The target is an anti-sigma regulatory factor from a Clostridiales bacterium.

Target sequence: MNNDIITLIVPAKPEYVMIARLTSAAFASRLGFDVDQIEDIKMSVAEAIILILNQAVKPRELLIKFKHLNQDIHIDITGQGDWIETNISSQDIDHAQLSRYILGSMMDEVEFKTDNGIMRAICMHKGCGGSS

Starting nanobody, numbered sequentially along the chain: QVQLQESGGGLVQAGGSLRLSCKASGIIVSDYIMTWYRQAPGKERELVALIINDRLADTVDSVKGRFTISRDNVQNTVYLEMNNLKPEDTAVYYCNAVRSLPYIMYWGQGTQVTVSS

The predicted pose of the binder on its target:
């Protein structure tokens, strides 16, 4: 069984979200996801990263793993390095609540890993829908 | 200048229906995730429905099966069809547009929905 893992480490900055999105698209395409599913996966990666960045503290880096398991794509986004304080706005708080619904609508499962009220990682997976 | 203009609210009897509209100017609704929120007197604002794109729309459990969100990209308008209305649906309903990259969020002014017993 092909259990390939792609690992990215990027600075935890919005300008690097595009690299994560494009990687997710390329990997999902290789796994046989259709155009609509690939768009959902790309958007989910972007939303998950932004959710981690829009907290009271944010990490220096993001460790992003893409895995093929049981006909599904699994995407783990973990903050790492030093965590530094941010300034949270009320608008960012509203978006965080909405992001949870967005992710749940697009991915089959979403798990949020929280420590002391800070989301440290987001783990998601999606099935191709054409399971033999 | 971005504006989201809600309309279609009003007074309706329990079991009745209303269709809310949110006409956007200054943005293109298909570039945004469009949502409806509501706020009842003395309560926190809560999500009601969202439409991510033409394939993915959802509503929260309390209104599932009764409310439907949709959008018309030609008229640049988002709708909330509300059926089998109940007194607990009484609230100010707000249209909201959000995009993550760059992060941008716009709110409408709200429209009152009042459901009488």
């Amino acid at each position: 069984m092909n259990n390939d893992i792609i690992t990215l480490i990027v600075p935890a900055k919005p300008e690097y979200v595009m690299i994560a999105r494009l990687t997710s698209a390329a990997f999902a395409s290789r796994l046989g996801f259709d155009v609509d599913q690939i768009e959902d996966i790309k958007m989910s990666v972007a939303e998950a990263i932004i959710l981690i960045l829009n907290q009271a503290v944010k990490p220096r880096e993001l460790l992003i793993k893409f895995k093929h398991l049981n006909q599904d794509i699994h995407i783990d986004i973990t903050g790492q390095g030093d965590w530094i304080e941010t300034n949270i706005s009320s608008q960012d708080i509203d978006h965080a609540q909405l992001s949870r619904y967005i992710l749940g609508s697009m991915m089959d499962e979403v798990e949020f890993k929280t420590d002391n009220g800070i989301m440290r990682a987001i783990c998601m997976h999606k099935g191709c829908g054409g399971s033999s | 200048q971005v504006q989201l203009q809600e309309s279609g609210g009003g007074l309706v009897q329990a079991g009745g229906s209303l269709r809310l509209s949110c006409k956007a100017s200054g943005i293109i609704v298909s570039d945004y995730i469009m949502t409806w929120y509501r706020q009842a007197p003395g309560k926190e604002r809560e999500l009601v429905a969202l439409i991510i794109n033409d394939r993915l729309a959802d509503t929260v459990d309390s209104v599932k099966g009764r409310f439907t969100i949709s959008r018309d990209n030609v008229q640049n308008t988002v709708y909330l069809e509300m059926n089998n209305l109940k007194p607990e649906d009484t609230a100010v309903y707000y249209c909201n547009a959000v995009r993550s990259l760059p992060y941008i969020m716009y709110w409408g002014q709200g429209t009152q929905v009042t459901v009488s017993s």

All structures and binding changes here come from a computational model that assesses predicted interfaces, and none is measured.

The first round substitutes Arg55Ser in the nanobody's CDR2. The arginine forms salt bridges with the target's Asp36 and Asp40, and it packs against Asp36 and hydrogen-bonds to its backbone. If we introduce Arg55Ser, what we see is much looser predicted binding. The model cannot place the variant with confidence. Serine is short and neutral, so it probably leaves the acidic patch without a partner. The starting design remains the baseline.

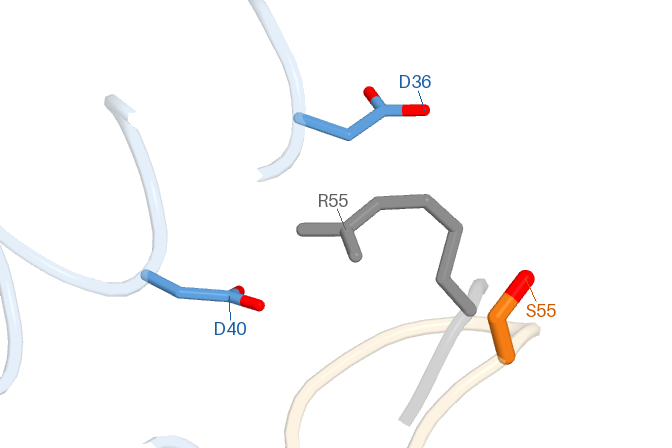
Arg55Ser beside the target's Asp36 and Asp40, with the old side chain in gray, the new one in orange and target residues in blue. Each close-up shows one of several predicted models, with close polar atoms joined by dashes; the description keeps to bonds found in a majority of the models.

The next round makes Leu50Asp, also in CDR2, where leucine rests against the target's Tyr101 and Ile102. Introduced into the baseline, Leu50Asp produces a large loss in predicted binding. No reliable complex emerges, plausibly because burying a carboxylate against nonpolar side chains strips it of water and offers little in return.

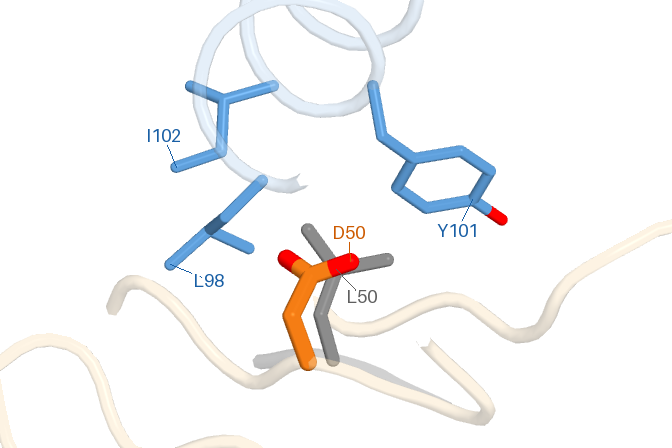
Leu50Asp with the target's Leu98, Tyr101 and Ile102.

Round three combines Leu50Gln and Arg55Leu, replacing both the leucine against the target's Tyr101 and Ile102 and the arginine paired with its aspartates. As a result, computed affinity decreases sharply. The binding geometry is again uncertain. A polar amide on a nonpolar surface and a hydrocarbon beside acids could each be costly, but this variant cannot separate them.

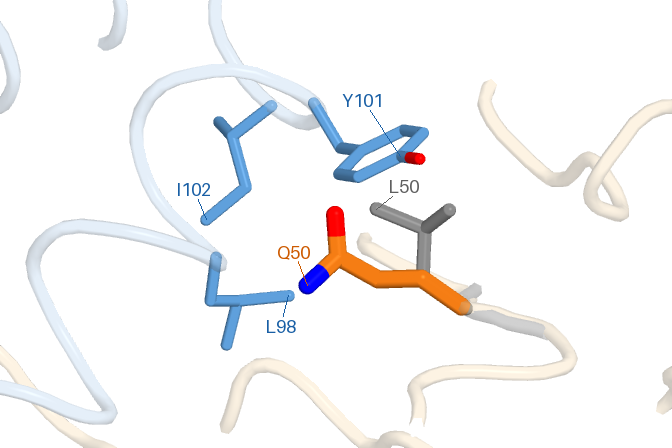
Leu50Gln near the target's Leu98, Tyr101 and Ile102, with the variant laid onto the earlier design's pose.

Round four takes Arg55Leu alone, again replacing the arginine that bridges to the target's Asp36 and Asp40. If it is engineered into this binder, the target is predicted to find it a far looser partner. There is no trustworthy structure to inspect, but nonpolar bulk seems no replacement for charge. This substitution suffices for a large loss, so the separate effect of Leu50Gln remains unknown.

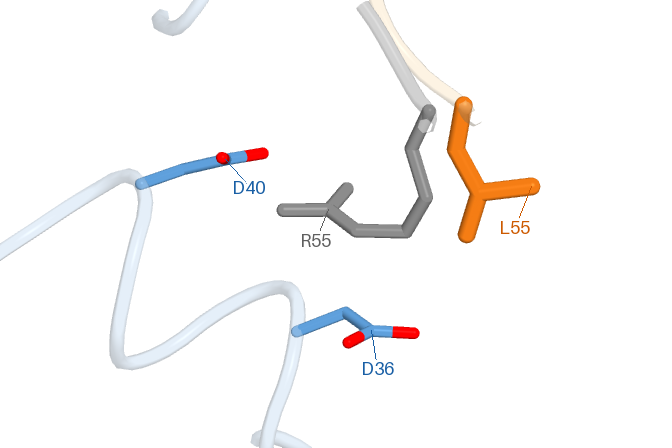
Arg55Leu with the target's Asp36 and Asp40.

Round five places Arg55Pro opposite the same pair of target aspartates. Given this substitution, the model expects greatly diminished binding. It finds no convincing arrangement of the two proteins. Proline removes the charge and restricts the backbone, which may also distort CDR2.

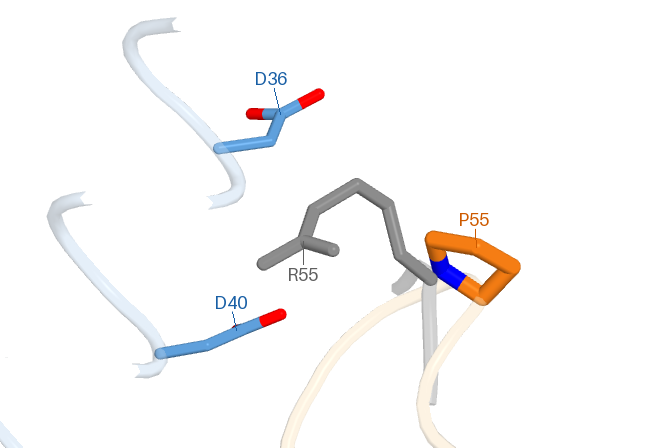
Arg55Pro near the target's Asp36 and Asp40, with the variant superimposed on the earlier design's pose.

Round six turns to CDR1 with Thr35Tyr, where the threonine packs against the target's Leu98. Following this substitution, the modelled complex is much less stable. Its geometry is unresolved, but a likely explanation is that an aromatic ring cannot fit where threonine already meets the target helix. The baseline is still the starting design.

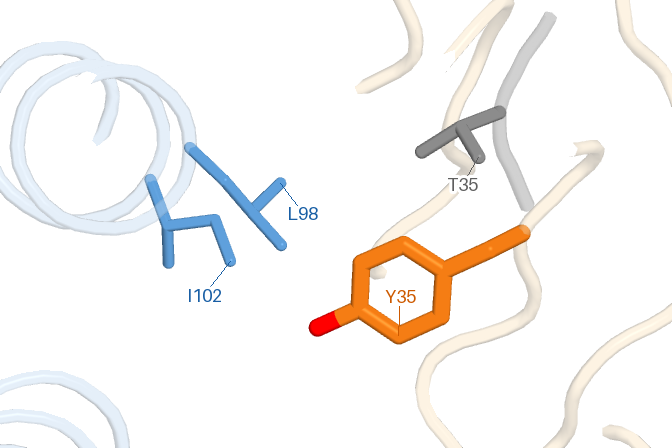
Thr35Tyr with the target's Leu98 and Ile102.

Round seven makes Ser100Thr in CDR3, where serine hydrogen-bonds to the target's Glu47. If we introduce Ser100Thr, we see tighter predicted binding. Threonine keeps that bond and also packs against the target's Ala46, Glu47 and Ile50. Its extra methyl group apparently adds contact without sacrificing the hydroxyl. This variant becomes the baseline.

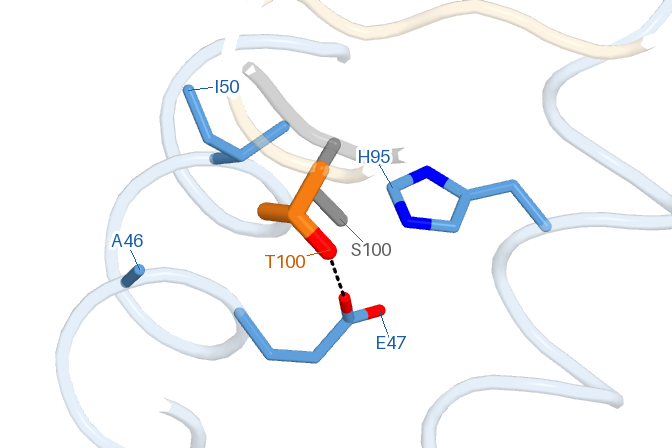
Ser100Thr with the target's Ala46, Glu47, Ile50 and His95.

Round eight substitutes Thr100Trp, replacing the threonine that bonds to the target's Glu47 and lies against Ala46 and Ile50. Introduced into the baseline, it produces a loss in predicted binding. Tryptophan still bonds to and packs against Glu47, but no longer meets Ala46 or Ile50. Elsewhere, the binder's Asp58 and Thr59 gain hydrogen bonds to the target's Tyr101, while its Val98 leaves the target's Leu98. The large ring probably shifts the fit, and threonine stays.

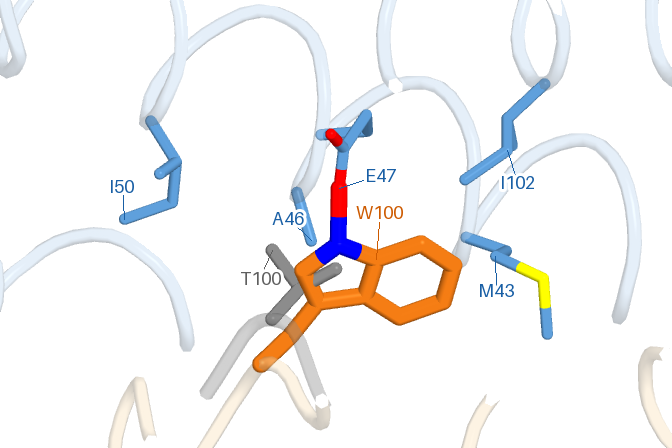
Thr100Trp with the target's Met43, Ala46, Glu47, Ile50 and Ile102.

Round nine makes Ile52Leu in CDR2, where isoleucine nestles among the target's Met43, Ile102 and Met106. As a result, predicted affinity decreases. Leucine retains only the contact with Ile102. The two side chains are isomers, so the position of the branch probably matters for reaching the methionines. Isoleucine is kept.

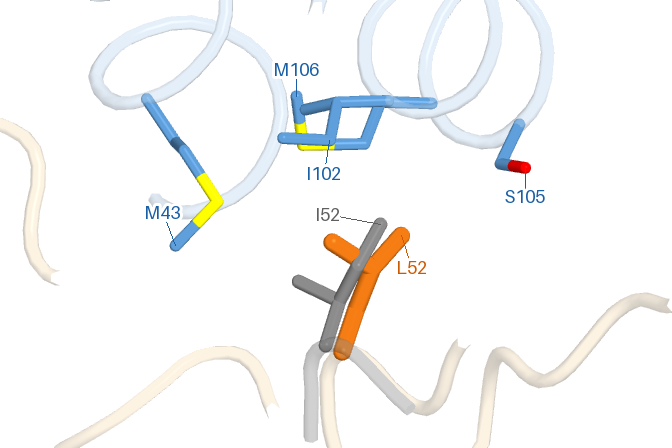
Ile52Leu with the target's Met43, Ile102, Ser105 and Met106.

Round ten substitutes Arg55Lys at the residue that forms salt bridges with the target's Asp36 and Asp40. If it is engineered into this binder, the target is expected to find it a tighter partner. Yet the lysine only grazes Asp36, so its own contacts do not explain the gain. Elsewhere, the binder's Ile33 meets the target's Leu98, Arg45 makes a backbone hydrogen bond to the target's Gln97, and Asp58 bonds to the target's Tyr101. The binder's Leu50 and Val98 lose contact with the target's Ile102 and Leu98, respectively. Lysine may preserve attraction to the acidic patch while letting the nanobody settle differently. The baseline now carries Ser100Thr and Arg55Lys.

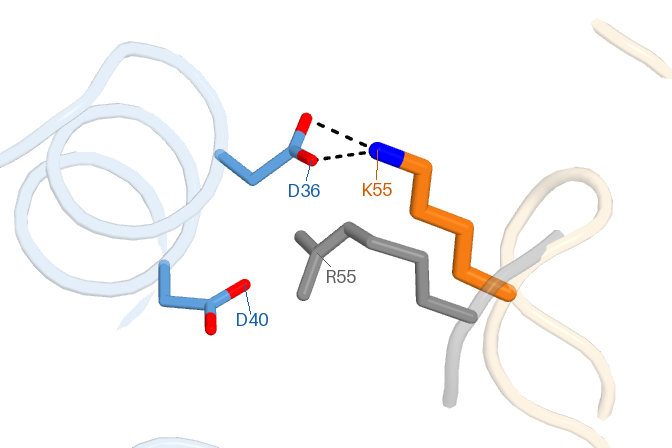
Arg55Lys with the target's Asp36 and Asp40.

Round eleven makes Val98Ile in CDR3, where valine now packs against the target's His95. Given this substitution, the model expects severely diminished binding. It yields no dependable structure, though the result suggests too little room for even one more carbon. Valine remains.

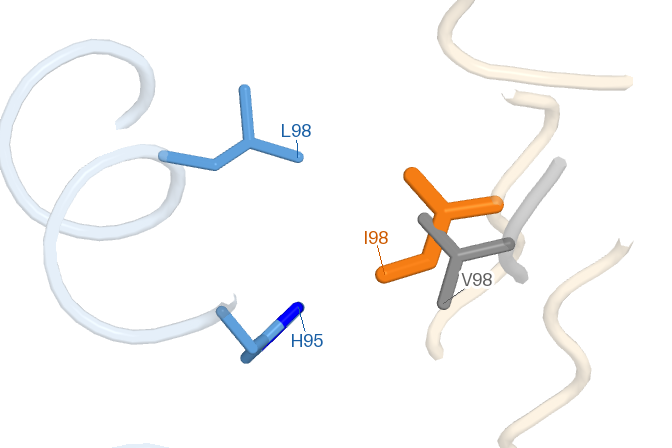
Val98Ile with the target's His95 and Leu98.

Round twelve substitutes Asp58Asn in CDR2. The aspartate both hydrogen-bonds to and packs against the target's Tyr101. Following Asp58Asn, the predicted complex is far less stable. Asparagine bonds to the target's Ser105 instead. The binder's Leu50 and Val98 regain their earlier packing, but its Ile33 leaves the target's Leu98, and the backbone bonds of Arg45 and Thr59 to the target's Gln97 and Tyr101 disappear. The carboxylate, a stronger hydrogen-bond acceptor than an amide, may hold this whole arrangement in place. The baseline is unchanged.

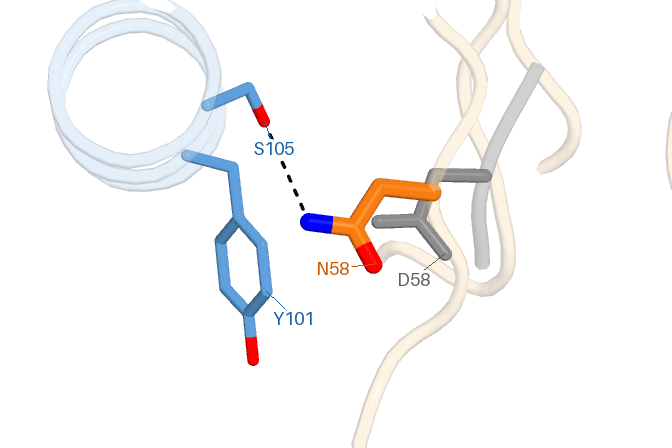
Asp58Asn with the target's Tyr101 and Ser105.

Round thirteen makes Lys55Tyr, replacing a lysine in only light contact with the target's Asp36. If we introduce it, we see much looser predicted binding. Tyrosine packs against Asp36, and the binder's Leu50 and Ile52 gain nonpolar contacts, but its Ile33, Tyr37 and Arg45 lose interactions with the target's Leu98, Asp94 and Gln97, respectively. Every neutral residue tried at position 55 fares badly, which suggests that charge matters more there than close packing. Lysine stays.

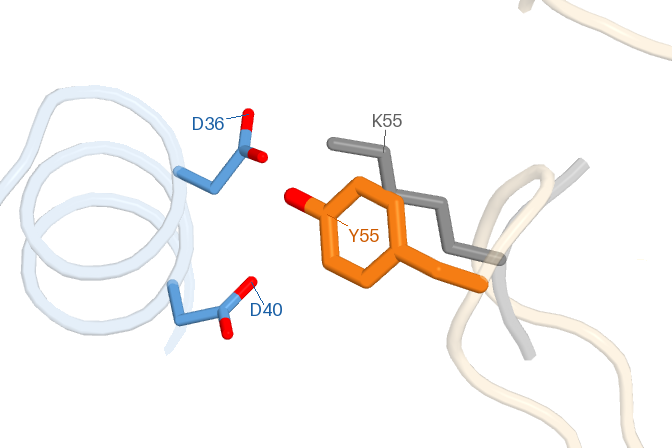
Lys55Tyr with the target's Asp36 and Asp40.

Round fourteen substitutes Leu50Thr, where leucine now lies against the target's Leu98 and Tyr101. Introduced into the baseline, it produces essentially no net change in predicted binding. Threonine touches the same residues, and the binder's Lys55 gains a hydrogen bond to the backbone of the target's Asp36. A small, neutral side chain with a methyl group seems adequate here, but with no clear gain the baseline keeps leucine.

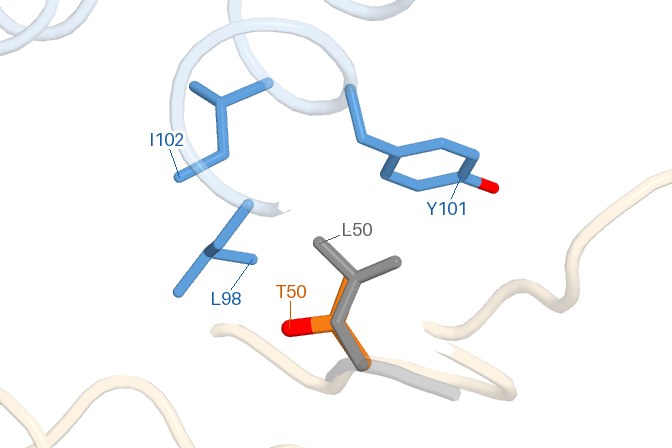
Leu50Thr with the target's Leu98, Tyr101 and Ile102.

Round fifteen makes Leu50Ile, replacing the same leucine against the target's Leu98 and Tyr101. As a result, computed affinity decreases steeply. Isoleucine preserves both contacts, and the binder's Val98 returns to the target's Leu98. However, the backbone bonds of the binder's Arg45 and Thr59 are lost, and its Ile52 leaves the target's Ile102. Branching near the backbone cannot be the whole reason, since threonine shares it. That branching combined with greater bulk may displace neighboring residues. Leucine is retained.

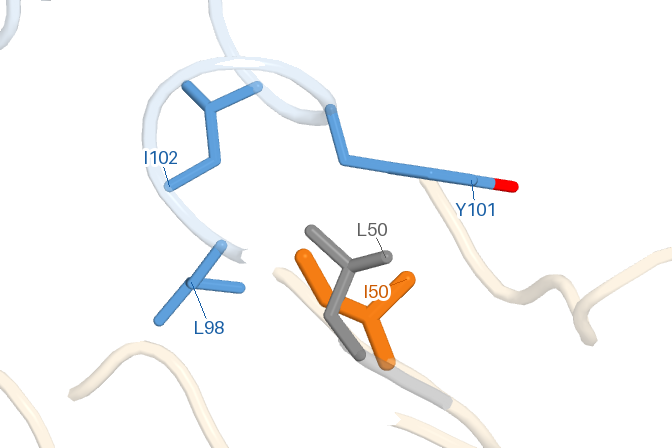
Leu50Ile with the target's Leu98, Tyr101 and Ile102.

Round sixteen substitutes Asp58Tyr at the aspartate that bonds to and packs against the target's Tyr101. If it is engineered into this binder, the target is predicted to find it a much looser partner. The new ring packs against Tyr101 without the hydrogen bond. The binder's Ile52 and Val98 gain packing, but its Ile33 leaves the target's Leu98 and its Tyr37 loses hold of the target's Asp94. As with asparagine, losing the carboxylate seems to unsettle distant contacts, and aspartate stays.

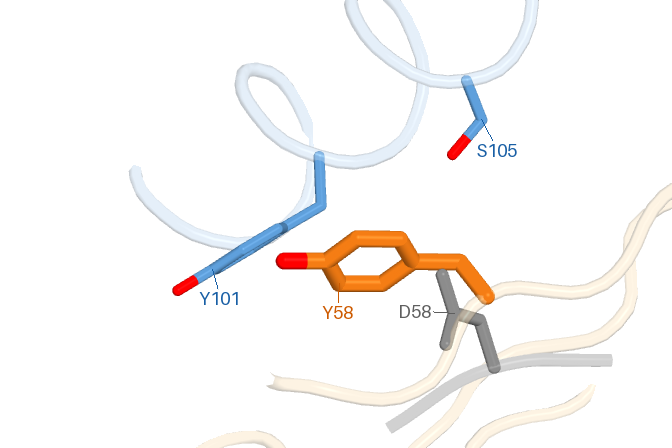
Asp58Tyr with the target's Tyr101 and Ser105.

Round seventeen combines Val98Ala and Thr100Ser in CDR3. The valine packs against the target's His95, while the threonine by now only brushes the target's Ala46 and Glu47. Given the pair, the model expects improved binding. Alanine makes just a glancing contact with the target's Leu98, and serine hydrogen-bonds to the target's Glu47 and His95. The binder's Lys55 also bonds to the backbone of the target's Asp36, and its Met105 packs against the target's Asp94. Smaller side chains may let the loop sit closer, consistent with the losses from isoleucine at 98 and tryptophan at 100. Neither substitution can be credited alone, and threonine's earlier advantage may depend on its surroundings. Both enter the baseline.

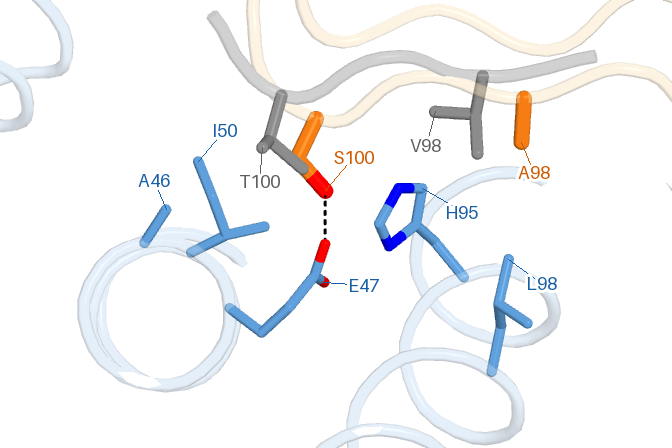
Val98Ala and Thr100Ser with the target's Ala46, Glu47, Ile50, His95 and Leu98.

Round eighteen makes Tyr103Phe in CDR3. The tyrosine packs against the target's Ile50, Asn54 and His95 and hydrogen-bonds to its Asp92. Following this substitution, the modelled complex is much less stable. Phenylalanine keeps only the His95 contact, and the binder's Lys55 separates from the target's Met106. The hydroxyl probably both supplies the bond and positions the ring, so tyrosine is kept.

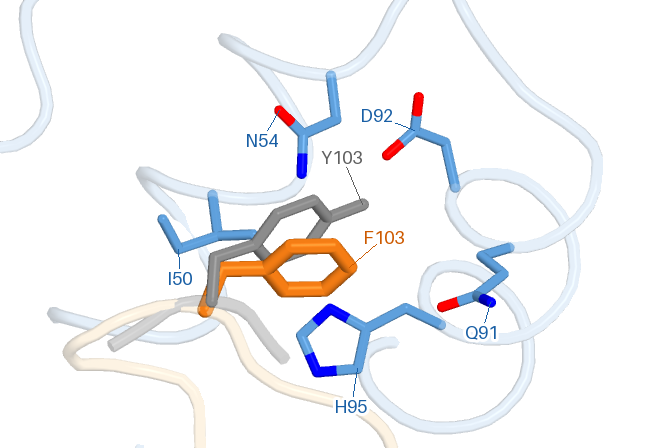
Tyr103Phe with the target's Ile50, Asn54, Gln91, Asp92 and His95.

The best design is therefore the baseline from round seventeen. With serine restored at position 100, it differs from the start only by Arg55Lys and Val98Ala. Its interface is modelled with confidence, and its predicted binding is far better than that of the starting nanobody.

Final sequence: QVQLQESGGGLVQAGGSLRLSCKASGIIVSDYIMTWYRQAPGKERELVALIINDKLADTVDSVKGRFTISRDNVQNTVYLEMNNLKPEDTAVYYCNAARSLPYIMYWGQGTQVTVSS

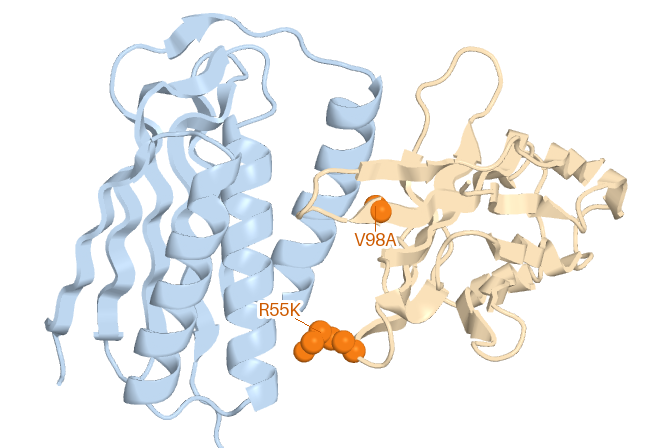
The whole final complex, with the target in pale blue, the binder in pale orange and the side chains that differ from the start as orange spheres.

For this target, the predictions favor a closely fitted nonpolar center. The binder's Ile33, Thr35, Leu47 and Leu50 cover the target's Leu98, with the two leucines also meeting its Tyr101, while the binder's Ile52 reaches the target's Met43 and Ile102. Shape counts as much as hydrophobicity: position 50 accepts leucine or threonine but not isoleucine or aspartate, position 52 prefers isoleucine to leucine, and position 35 does not accommodate tyrosine.

Around that center, the predictions favor specific polar partners. The binder needs a positive charge at 55, preferably lysine, facing the target's Asp36 and Asp40, and aspartate at 58 for the target's Tyr101. It also needs a small hydroxyl-bearing residue at 100 for the target's Glu47, and tyrosine at 103 for the target's Asp92. The framework's Tyr37, Arg45 and Trp107 contact the target's Asp94, although none is varied here. Position 98 is best kept small, with alanine favored in combination with Ser100. The substitutions to avoid are those that neutralize 55 or 58, remove the hydroxyl at 103, or crowd 35, 98 or 100.